The surface covered by this binder took in the end of a helix, the loop following it, and several neighbouring loops and strands on a cellulose synthase from Succinivibrionaceae (possibly just one domain of the protein). All structures and outcomes described here came from a structural model, so they are plausible predictions that no measurement has confirmed.

Target sequence: MSRFFQDIRASSKGFLDLVSIMMKMMEANASKNDVCDFIYEAGLKLSEEYPVHVTDSLSRLNLEMNDILEDLGFGVVTLSDEGDNLKINLRQVPECTDKSYADNFLELFSVLLCGLYKGWFEQTGAPNALKCVVVTLKPQEVVLALKA

Starting sequence of the 70-residue minibinder: MKLSKSFEIRGQKYIDENGNERIAKDATLSGEVKEENGFYKINVRSGDEEQIAPFPTSNILFQIFLRLFQ

Co-folded model of the target and the binder:
């Protein structure tokens, strides 16, 4: 019984590799800026498909986000108020199989994540002028920041 | 304090003048932020409606957002 469900979950590797193929095709057919804009918009739309509802507590919002991220297979987030920014620390971010594309995949996936978290924070009342940007981009540690 | 420029929000809860809980949907906040009795009082424009609305100071997310925007 559990082996069958483990086999179903293992198929998500195939979808991640399909996404990486789509990323490669986009890069071959459009400028880097156009690819990033498209992927960022996909992140915004993803936030609309999986909305958040906590609007008044950073810790409760963090828990809600992790529930959604578990369903998406997008790893784990820790939110921290740093004073001049809101830190978004991401662990266990998905990887594609092609190791020669790993850095590019992570870069583009982090742009999708910027859109996702931007959309989520706007749903909780963040001013539209605040930006979600990549601060750290490493294989096992992606850090974004919401800031002015 | 005074907001340096107006900005749009959505999804924030506030208490209207009748004591009813409302959700700011595609609203623009502007002008002076006045803190009274556990609330920020801020001008809110939504569509053709405009009013001074209270936002609880106990809302930690809203506090963070106000600080970051300044």
């Amino acid at each position: 019984m559990s082996r069958f469900f483990q086999d179903i979950r293992a198929s998500s590797k195939g979808f991640l590799d399909l996404v990486s193929i789509m990323m490669k095709m986009m890069e071959a057919n459009a400028s880097k800026n156009d690819v990033c804009d498209f992927i960022y918009e996909a992140g915004l739309k993803l936030s609309e498909e999986y909305p958040v509802h906590v609007t008044d507590s950073l810790s409760r919002l963090n828990l809600e986000m992790n529930d959604i991220l578990e369903d998406l297979g997008f790893g784990v987030v820790t939110l921290s108020d740093e004073g001049d920014n809101l830190k978004i620390n991401l662990r266990q971010v998905p990887e594609c199989t092609d190791k020669s594309y790993a850095d590019n995949f992570l870069e583009l996936f982090s742009v999708l994540l910027c859109g996702l978290y931007k959309g989520w924070f706007e749903q909780t009342g963040a001013p539209n002028a605040l930006k979600c940007v990549v601060v750290t981009l490493k294989p096992q540690e992606v850090v974004l920041a919401l800031k002015a | 304090m005074k907001l340096s420029k107006s900005f749009e929000i959505r999804g924030q809860k506030y208490i209207d003048e009748n004591g009813n809980e409302r959700i700011a949907k595609d609203a623009t906040l502007s002008g002076e932020v006045k803190e009274e009795n556990g609330f920020y009082k801020i001008n809110v424009r939504s569509g053709d409606e405009e009013q001074i609305a209270p936002f609880p100071t106990s809302n930690i997310l809203f506090q963070i957002f106000l600080r970051l925007f300044q």

At the start, binder residues 7 to 12 ran alongside the target stretch from Glu122 to Asn128. The binder's helix lay across the rest of the site, with Ile60 and Leu61 at the target loop around Asp56, Arg67 paired with target Asp81, and Phe65, Leu68 and Phe69 near target Pro127 and Leu130. A script chose the edits, all in the binder, and each variant was built on and compared with the current lead, initially the starting design.

F7Y+F65Y added a hydroxyl to two rings. Phe7 had rested on target Pro127, and Phe65 on target Phe121, Thr124 through Pro127, and Leu146. The binder carrying both edits was predicted to outperform the starting design and became the current lead. Tyr7 formed a hydrogen bond to the backbone of target Gly125, and Tyr65 one to target Thr124. Adding polar bonds while keeping both rings on the proline probably helped, though the credit could not be divided.

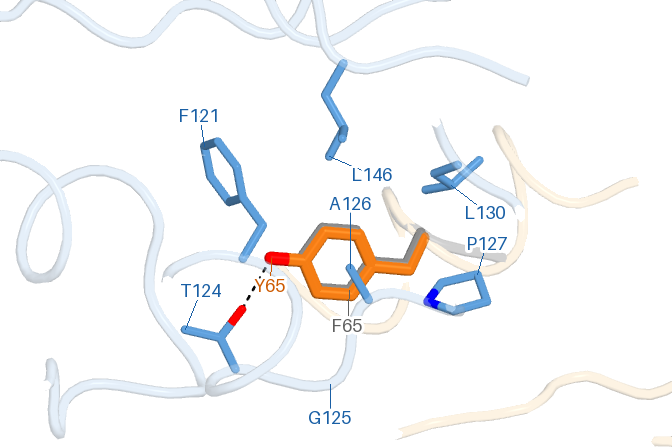
F65Y beside target Phe121, Thr124 and Pro127, with the old side chain in gray, the new one in orange and target residues in blue. Dashes in these pictures mark polar contacts in a single prediction; some don't hold up in repeat predictions, and the text doesn't count them.

K13M+N20E changed two strand residues that had no lasting contact with the target. Predicted binding was improved, and both edits were carried forward in the current lead. Neither new side chain engaged the target steadily, although binder Arg10 gained contact with target Glu122 and binder Gln12 lost it with target Gly125. These small shifts did not explain the gain.

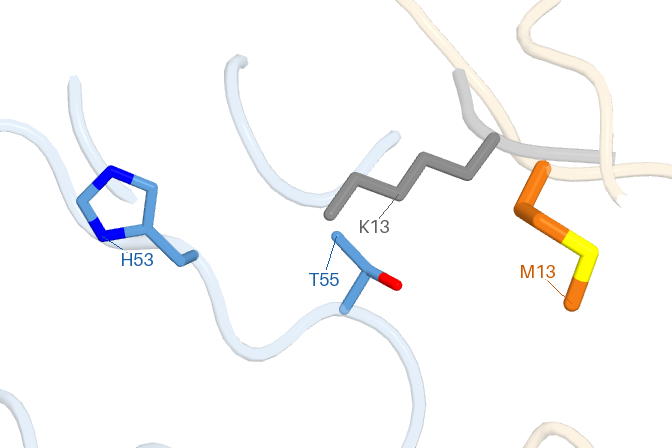
K13M near target His53 and Thr55.

Y65F+F69M altered Tyr65, which was hydrogen-bonded to target Thr124, and Phe69, which lay against target Pro127 and Ala129. The pair rendered the binder less potent in the prediction and was dropped. Both new side chains reached target Leu130, but the bond to Thr124 was gone. Extra nonpolar contact apparently failed to make up for the lost hydroxyl, or for the lost ring at 69.

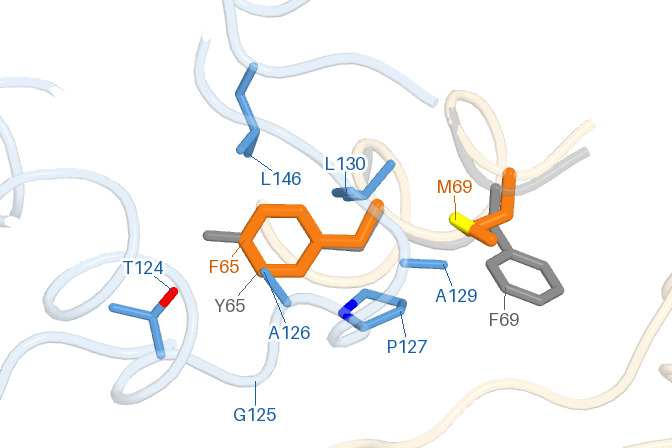
Y65F+F69M with target Thr124, Pro127, Ala129 and Leu130.

Q12T+Y65L replaced Gln12, which only grazed target Thr124 and Gly125, and Tyr65, which covered the target from Thr124 to Pro127. The variant was computed to be strongly affinity-lowering, and the model could not place it reliably on the target. Leucine has neither a flat ring nor a hydroxyl, a likely handicap at this loop, but Thr12 may also have contributed.

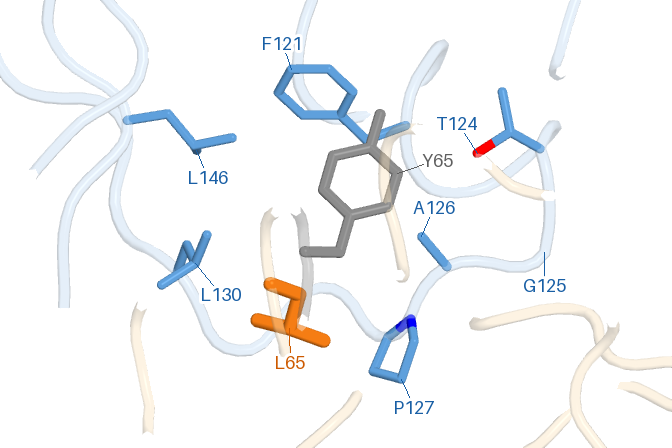
Y65L beside target Phe121, Thr124, Pro127 and Leu146.

E8D+Y65F shortened Glu8, whose backbone was hydrogen-bonded to that of target Asn128, and removed the hydroxyl that linked Tyr65 to target Thr124. This binder was predicted to fall far short of the current lead. Asp8 kept the backbone bond, but Phe65 could not bond to Thr124, and binder Arg10 left target Glu122. Besides the missing hydroxyl, aspartate's poor fit to strands may have mattered.

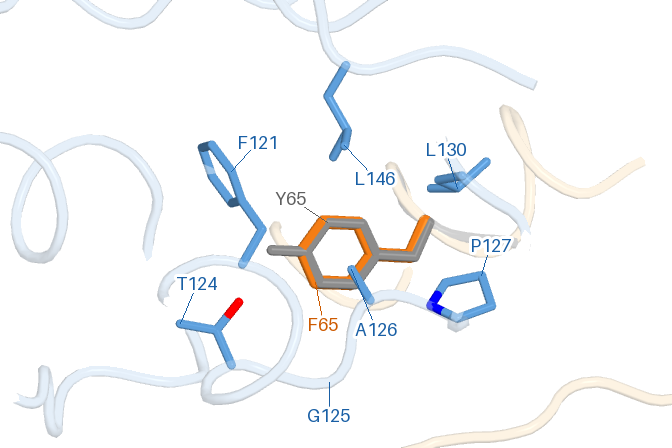
Y65F with target Phe121, Thr124 and Pro127.

Q12R+L68Y put larger side chains in place of Gln12, at the fringe of target Thr124 and Gly125, and Leu68, which sat against target Asp84, Asn85 and Leu130. Modelled binding was severely impaired, and no dependable arrangement of the complex emerged. The tyrosine hydroxyl may have lacked room or a partner, or the long, charged arginine may have been at fault.

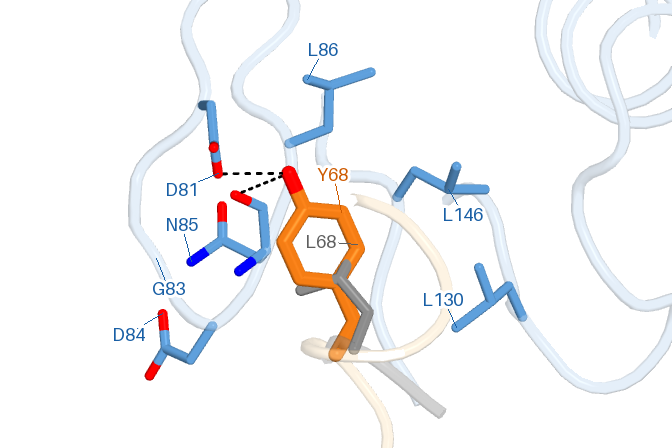
L68Y among target Asp84, Asn85, Leu86 and Leu130.

R10S+L68Q changed Arg10, which in the current lead formed a salt bridge with target Glu48 and touched target Glu122, along with Leu68, next to target Leu130. The edits left the binder far less potent by prediction, with its position on the target uncertain. Serine cannot form that salt bridge, and glutamine would bring a polar amide to a nonpolar partner, so either could have been costly.

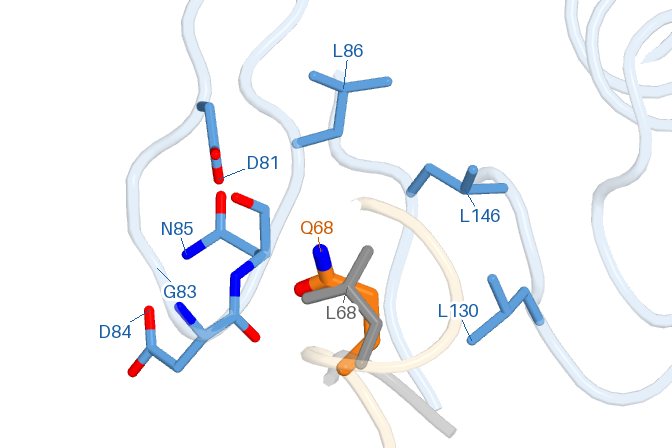
L68Q with target Asp84, Asn85 and Leu130.

Y7F+F69H edited two rings that both lay on target Pro127, with Phe69 also touching target Ala129. The prediction classed the variant as strongly affinity-lowering and gave no trustworthy complex. Phe7 had been compatible with a bound arrangement in the starting design, which suggested that the polar histidine suited this nonpolar patch poorly, though the two edits were not separated.

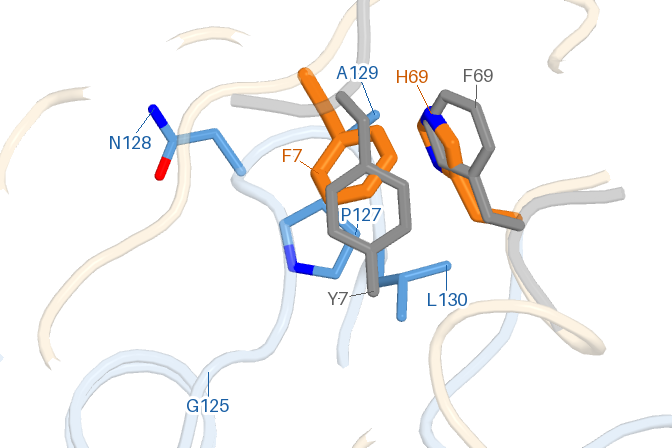
Y7F+F69H around target Pro127, Asn128 and Ala129.

I9V+L68A trimmed Ile9, which brushed target Gly125 through Pro127, and Leu68, which met target Asp84, Asn85 and Leu130. The resulting binder was expected to underperform the current lead by a wide margin. Val9 stayed peripheral, Ala68 reached only Leu130, and binder Arg67 lost its hydrogen bond to target Gly83. Binder Ile64 picked up target Leu58 and Leu86, but the space vacated at 68 probably counted for more.

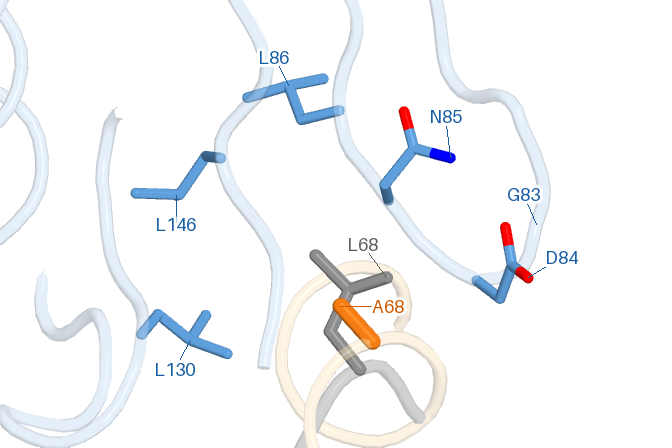
L68A facing target Asp84, Asn85 and Leu130.

L68F+F69I changed adjacent helix residues, Leu68 against target Asp84, Asn85 and Leu130, and Phe69 against target Pro127 and Ala129. Predicted binding was greatly improved, and this variant became the current lead. Phe68 kept the leucine's partners and added target Leu86. Ile69 exchanged Ala129 for Leu130, while binder Tyr7 took up Ala129. The pair seemed to fill the nonpolar surface around Leu130 more fully, despite the loss of a hydrogen bond from binder Asn59 to target Thr55.

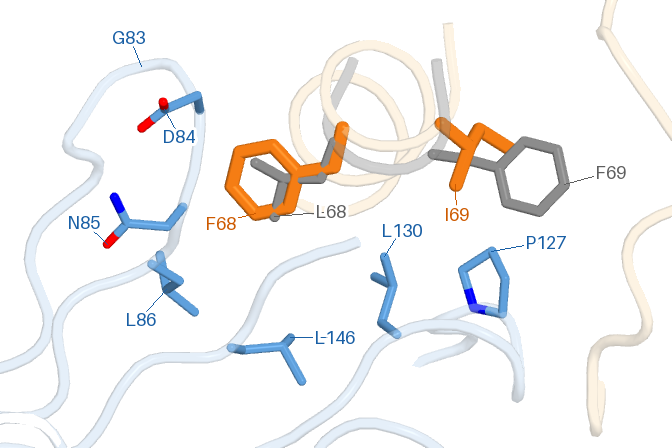
L68F+F69I with target Asp84, Leu86, Pro127 and Leu130.

G11N+Y65I replaced Gly11, in faint contact with target Gly125, and Tyr65, which bonded to target Thr124 and lay over target Gly125 through Pro127. The edits made the modelled binder much less potent, and it found no well-defined position. Isoleucine, like leucine, lacked the ring and hydroxyl, and a side chain at 11 may also have crowded the target loop.

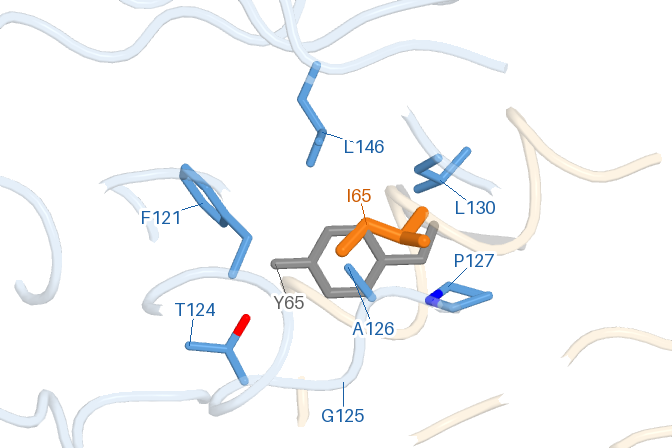
Y65I beside target Thr124, Gly125 and Pro127.

Y7R+I64V changed Tyr7, lying on target Pro127 and Ala129, and Ile64, lying on target Asp81. This variant was predicted to be strongly affinity-lowering. Both replacements only skimmed their former partners, and a new salt bridge from binder Arg10 to target Glu122 did not compensate. A flexible, charged arginine was probably a poor substitute for a ring against proline, and the shorter valine may have added to the loss.

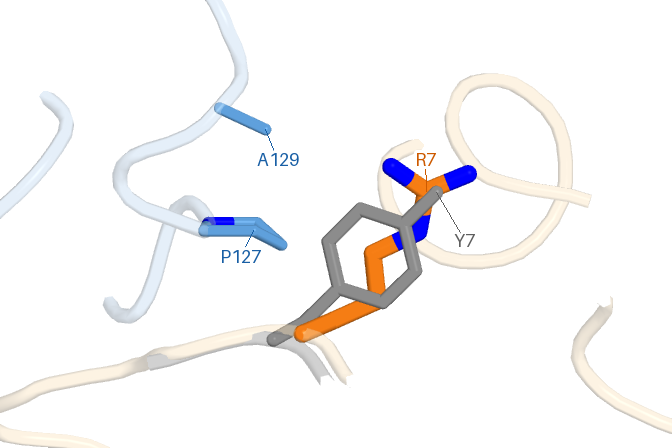
Y7R next to target Pro127 and Ala129.

R10N+L61K altered Arg10, the salt-bridge partner of target Glu48, and binder Leu61, which nestled among target Thr55 through Leu58, Leu61 and Thr124. The binder with these edits was computed to trail the current lead badly, and the model could not settle on a complex. The edits removed a charge that had a partner and put one into a partly nonpolar pocket, both plausible causes.

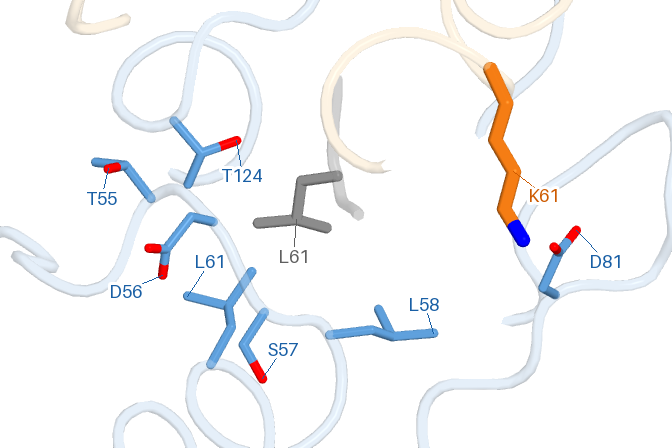
L61K, overlaid on the earlier design's pose, with target Asp56, Leu58, Leu61 and Thr124.

I52E+T57A changed a strand residue and a loop residue of the binder, neither in regular contact with the target. Predicted binding was about preserved, and the current lead was kept. The new residues also stayed clear of the target, which probably explained why even an added charge made little difference.

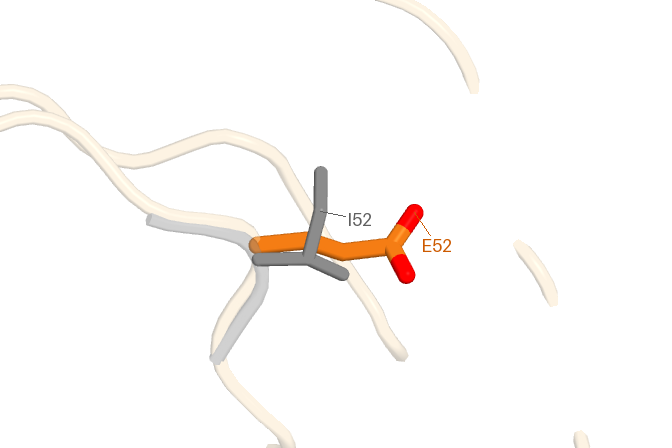
I52E, with no target residue close enough to be drawn.

I60L+L61P edited the start of the binder's helix, where Ile60 shared a backbone hydrogen bond with target Asp56 and Leu61 filled the pocket by target Leu58. The pair rendered the binder far less potent in the model, with no reliable placement. Proline lacks both leucine's reach and a backbone NH, so it may have underfilled the pocket and disturbed the neighbouring bond. The part played by Leu60 was unknown.

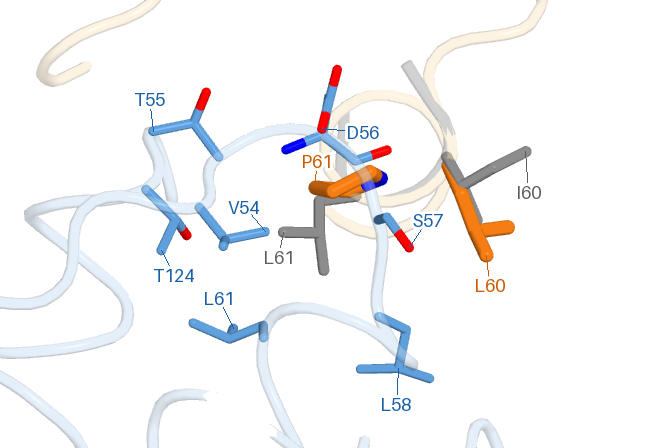
I60L+L61P, overlaid on the earlier design's pose, with target Thr55, Asp56 and Leu58.

I64V+F68V shrank Ile64, beside target Asp81, and Phe68, which touched target Asp84, Asn85, Leu86 and Leu130. The variant was classed as affinity-lowering by the prediction. Val64 still met Asp81, but Val68 lost Leu86 while gaining target Lys147, and binder Arg67 lost its bond to target Gly83. As with alanine, a small side chain at 68 appeared to fill the site less well.

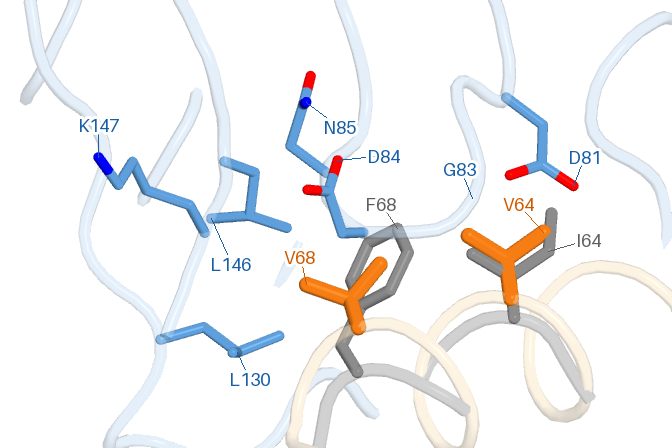
I64V+F68V with target Asp81, Asn85, Leu130 and Lys147.

E8V+L61A replaced Glu8, backbone-bonded to target Asn128, and binder Leu61, in the pocket lined by target Leu58 and Leu61. This binder was expected to perform far below the current lead, and its bound position could not be determined. Valine can in principle make the same backbone bond, so the emptied pocket seemed the likelier cause, though this was not tested alone.

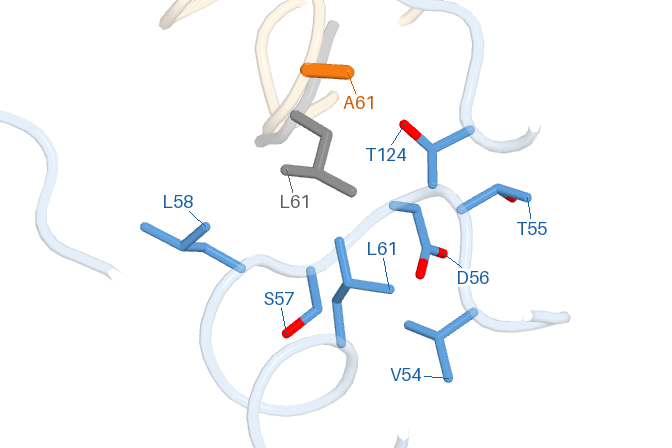
L61A, overlaid on the earlier design's pose, with target Asp56, Leu58 and Leu61.

Y65F+I69L changed Tyr65, bonded to target Thr124, and Ile69, against target Pro127 and Leu130. Computed binding was impaired. Leu69 kept both partners, while Phe65 gained target Phe121, Leu130 and Leu146 but gave up the hydrogen bond. Every variant that restored Phe65 had fared worse, which pointed to the hydroxyl, although each carried a second edit.

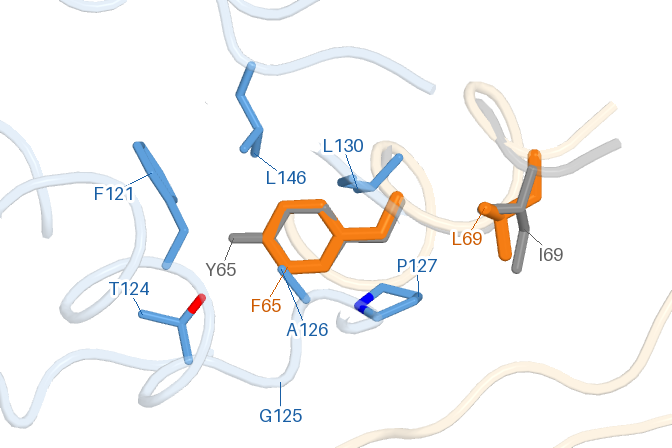
Y65F+I69L with target Phe121, Thr124, Pro127 and Leu130.

Q12S+Y65W replaced Gln12, marginally touching target Thr124 and Gly125, and Tyr65, bonded to Thr124 and lying over target Pro127. The edits rendered the binder much less potent in the prediction. Trp65 kept a bond to Thr124 and added target Leu86, Phe121, Leu130 and Leu146, but binder Ile69 lost Leu130 and Ser12 made no lasting contact. The larger ring may have displaced its neighbour, or Gln12 may have mattered more than its light contact implied.

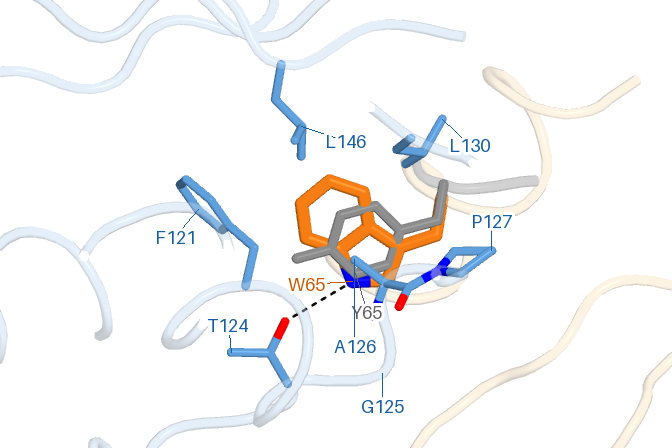
Y65W among target Phe121, Thr124, Leu130 and Leu146.

The best design overall carried F7Y+K13M+N20E+F65Y+L68F+F69I. It was predicted to bind far better than the starting design, with a confidently modelled interface.

Final sequence: MKLSKSYEIRGQMYIDENGEERIAKDATLSGEVKEENGFYKINVRSGDEEQIAPFPTSNILFQIYLRFIQ

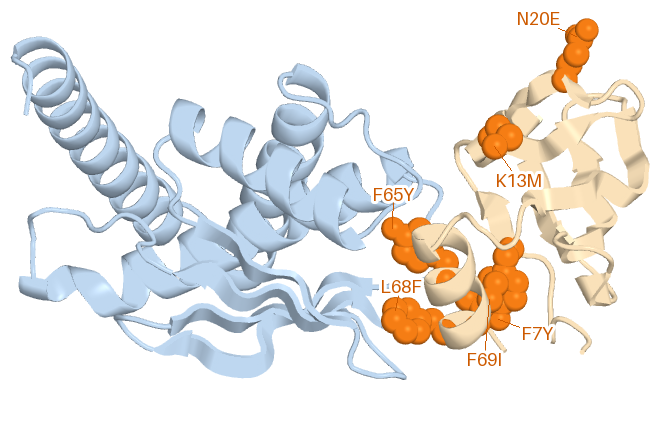
The whole final complex, with the target in pale blue, the binder in pale orange and the side chains that differ from the start as orange spheres.

The predictions favored an interface carried by the binder's helix, with the caveat that edits always came in pairs. They favored leucine at binder position 61 for the pocket by target Leu58, and tyrosine at 65 to cover the target loop at Pro127 and bond to target Thr124. Phenylalanine at 68 and isoleucine at 69 were the preferred pair for the nonpolar surface at target Leu86, Pro127 and Leu130. In support were binder Tyr7 on target Pro127, binder Ile64 beside target Asp81, arginines at 10 and 67 paired with target Glu48 and Asp81, and backbone bonds from binder residues 8 and 60 to target Asn128 and Asp56.

The predictions disfavored variants with smaller side chains at binder positions 61, 64 or 68, charge at 7 or 61, polar groups at 68 or 69, or any tested replacement of Tyr65, Arg10 or Gln12. Additional contacts alone were no guarantee of better predicted binding when they came at the cost of a hydrogen bond or a neighbour's fit.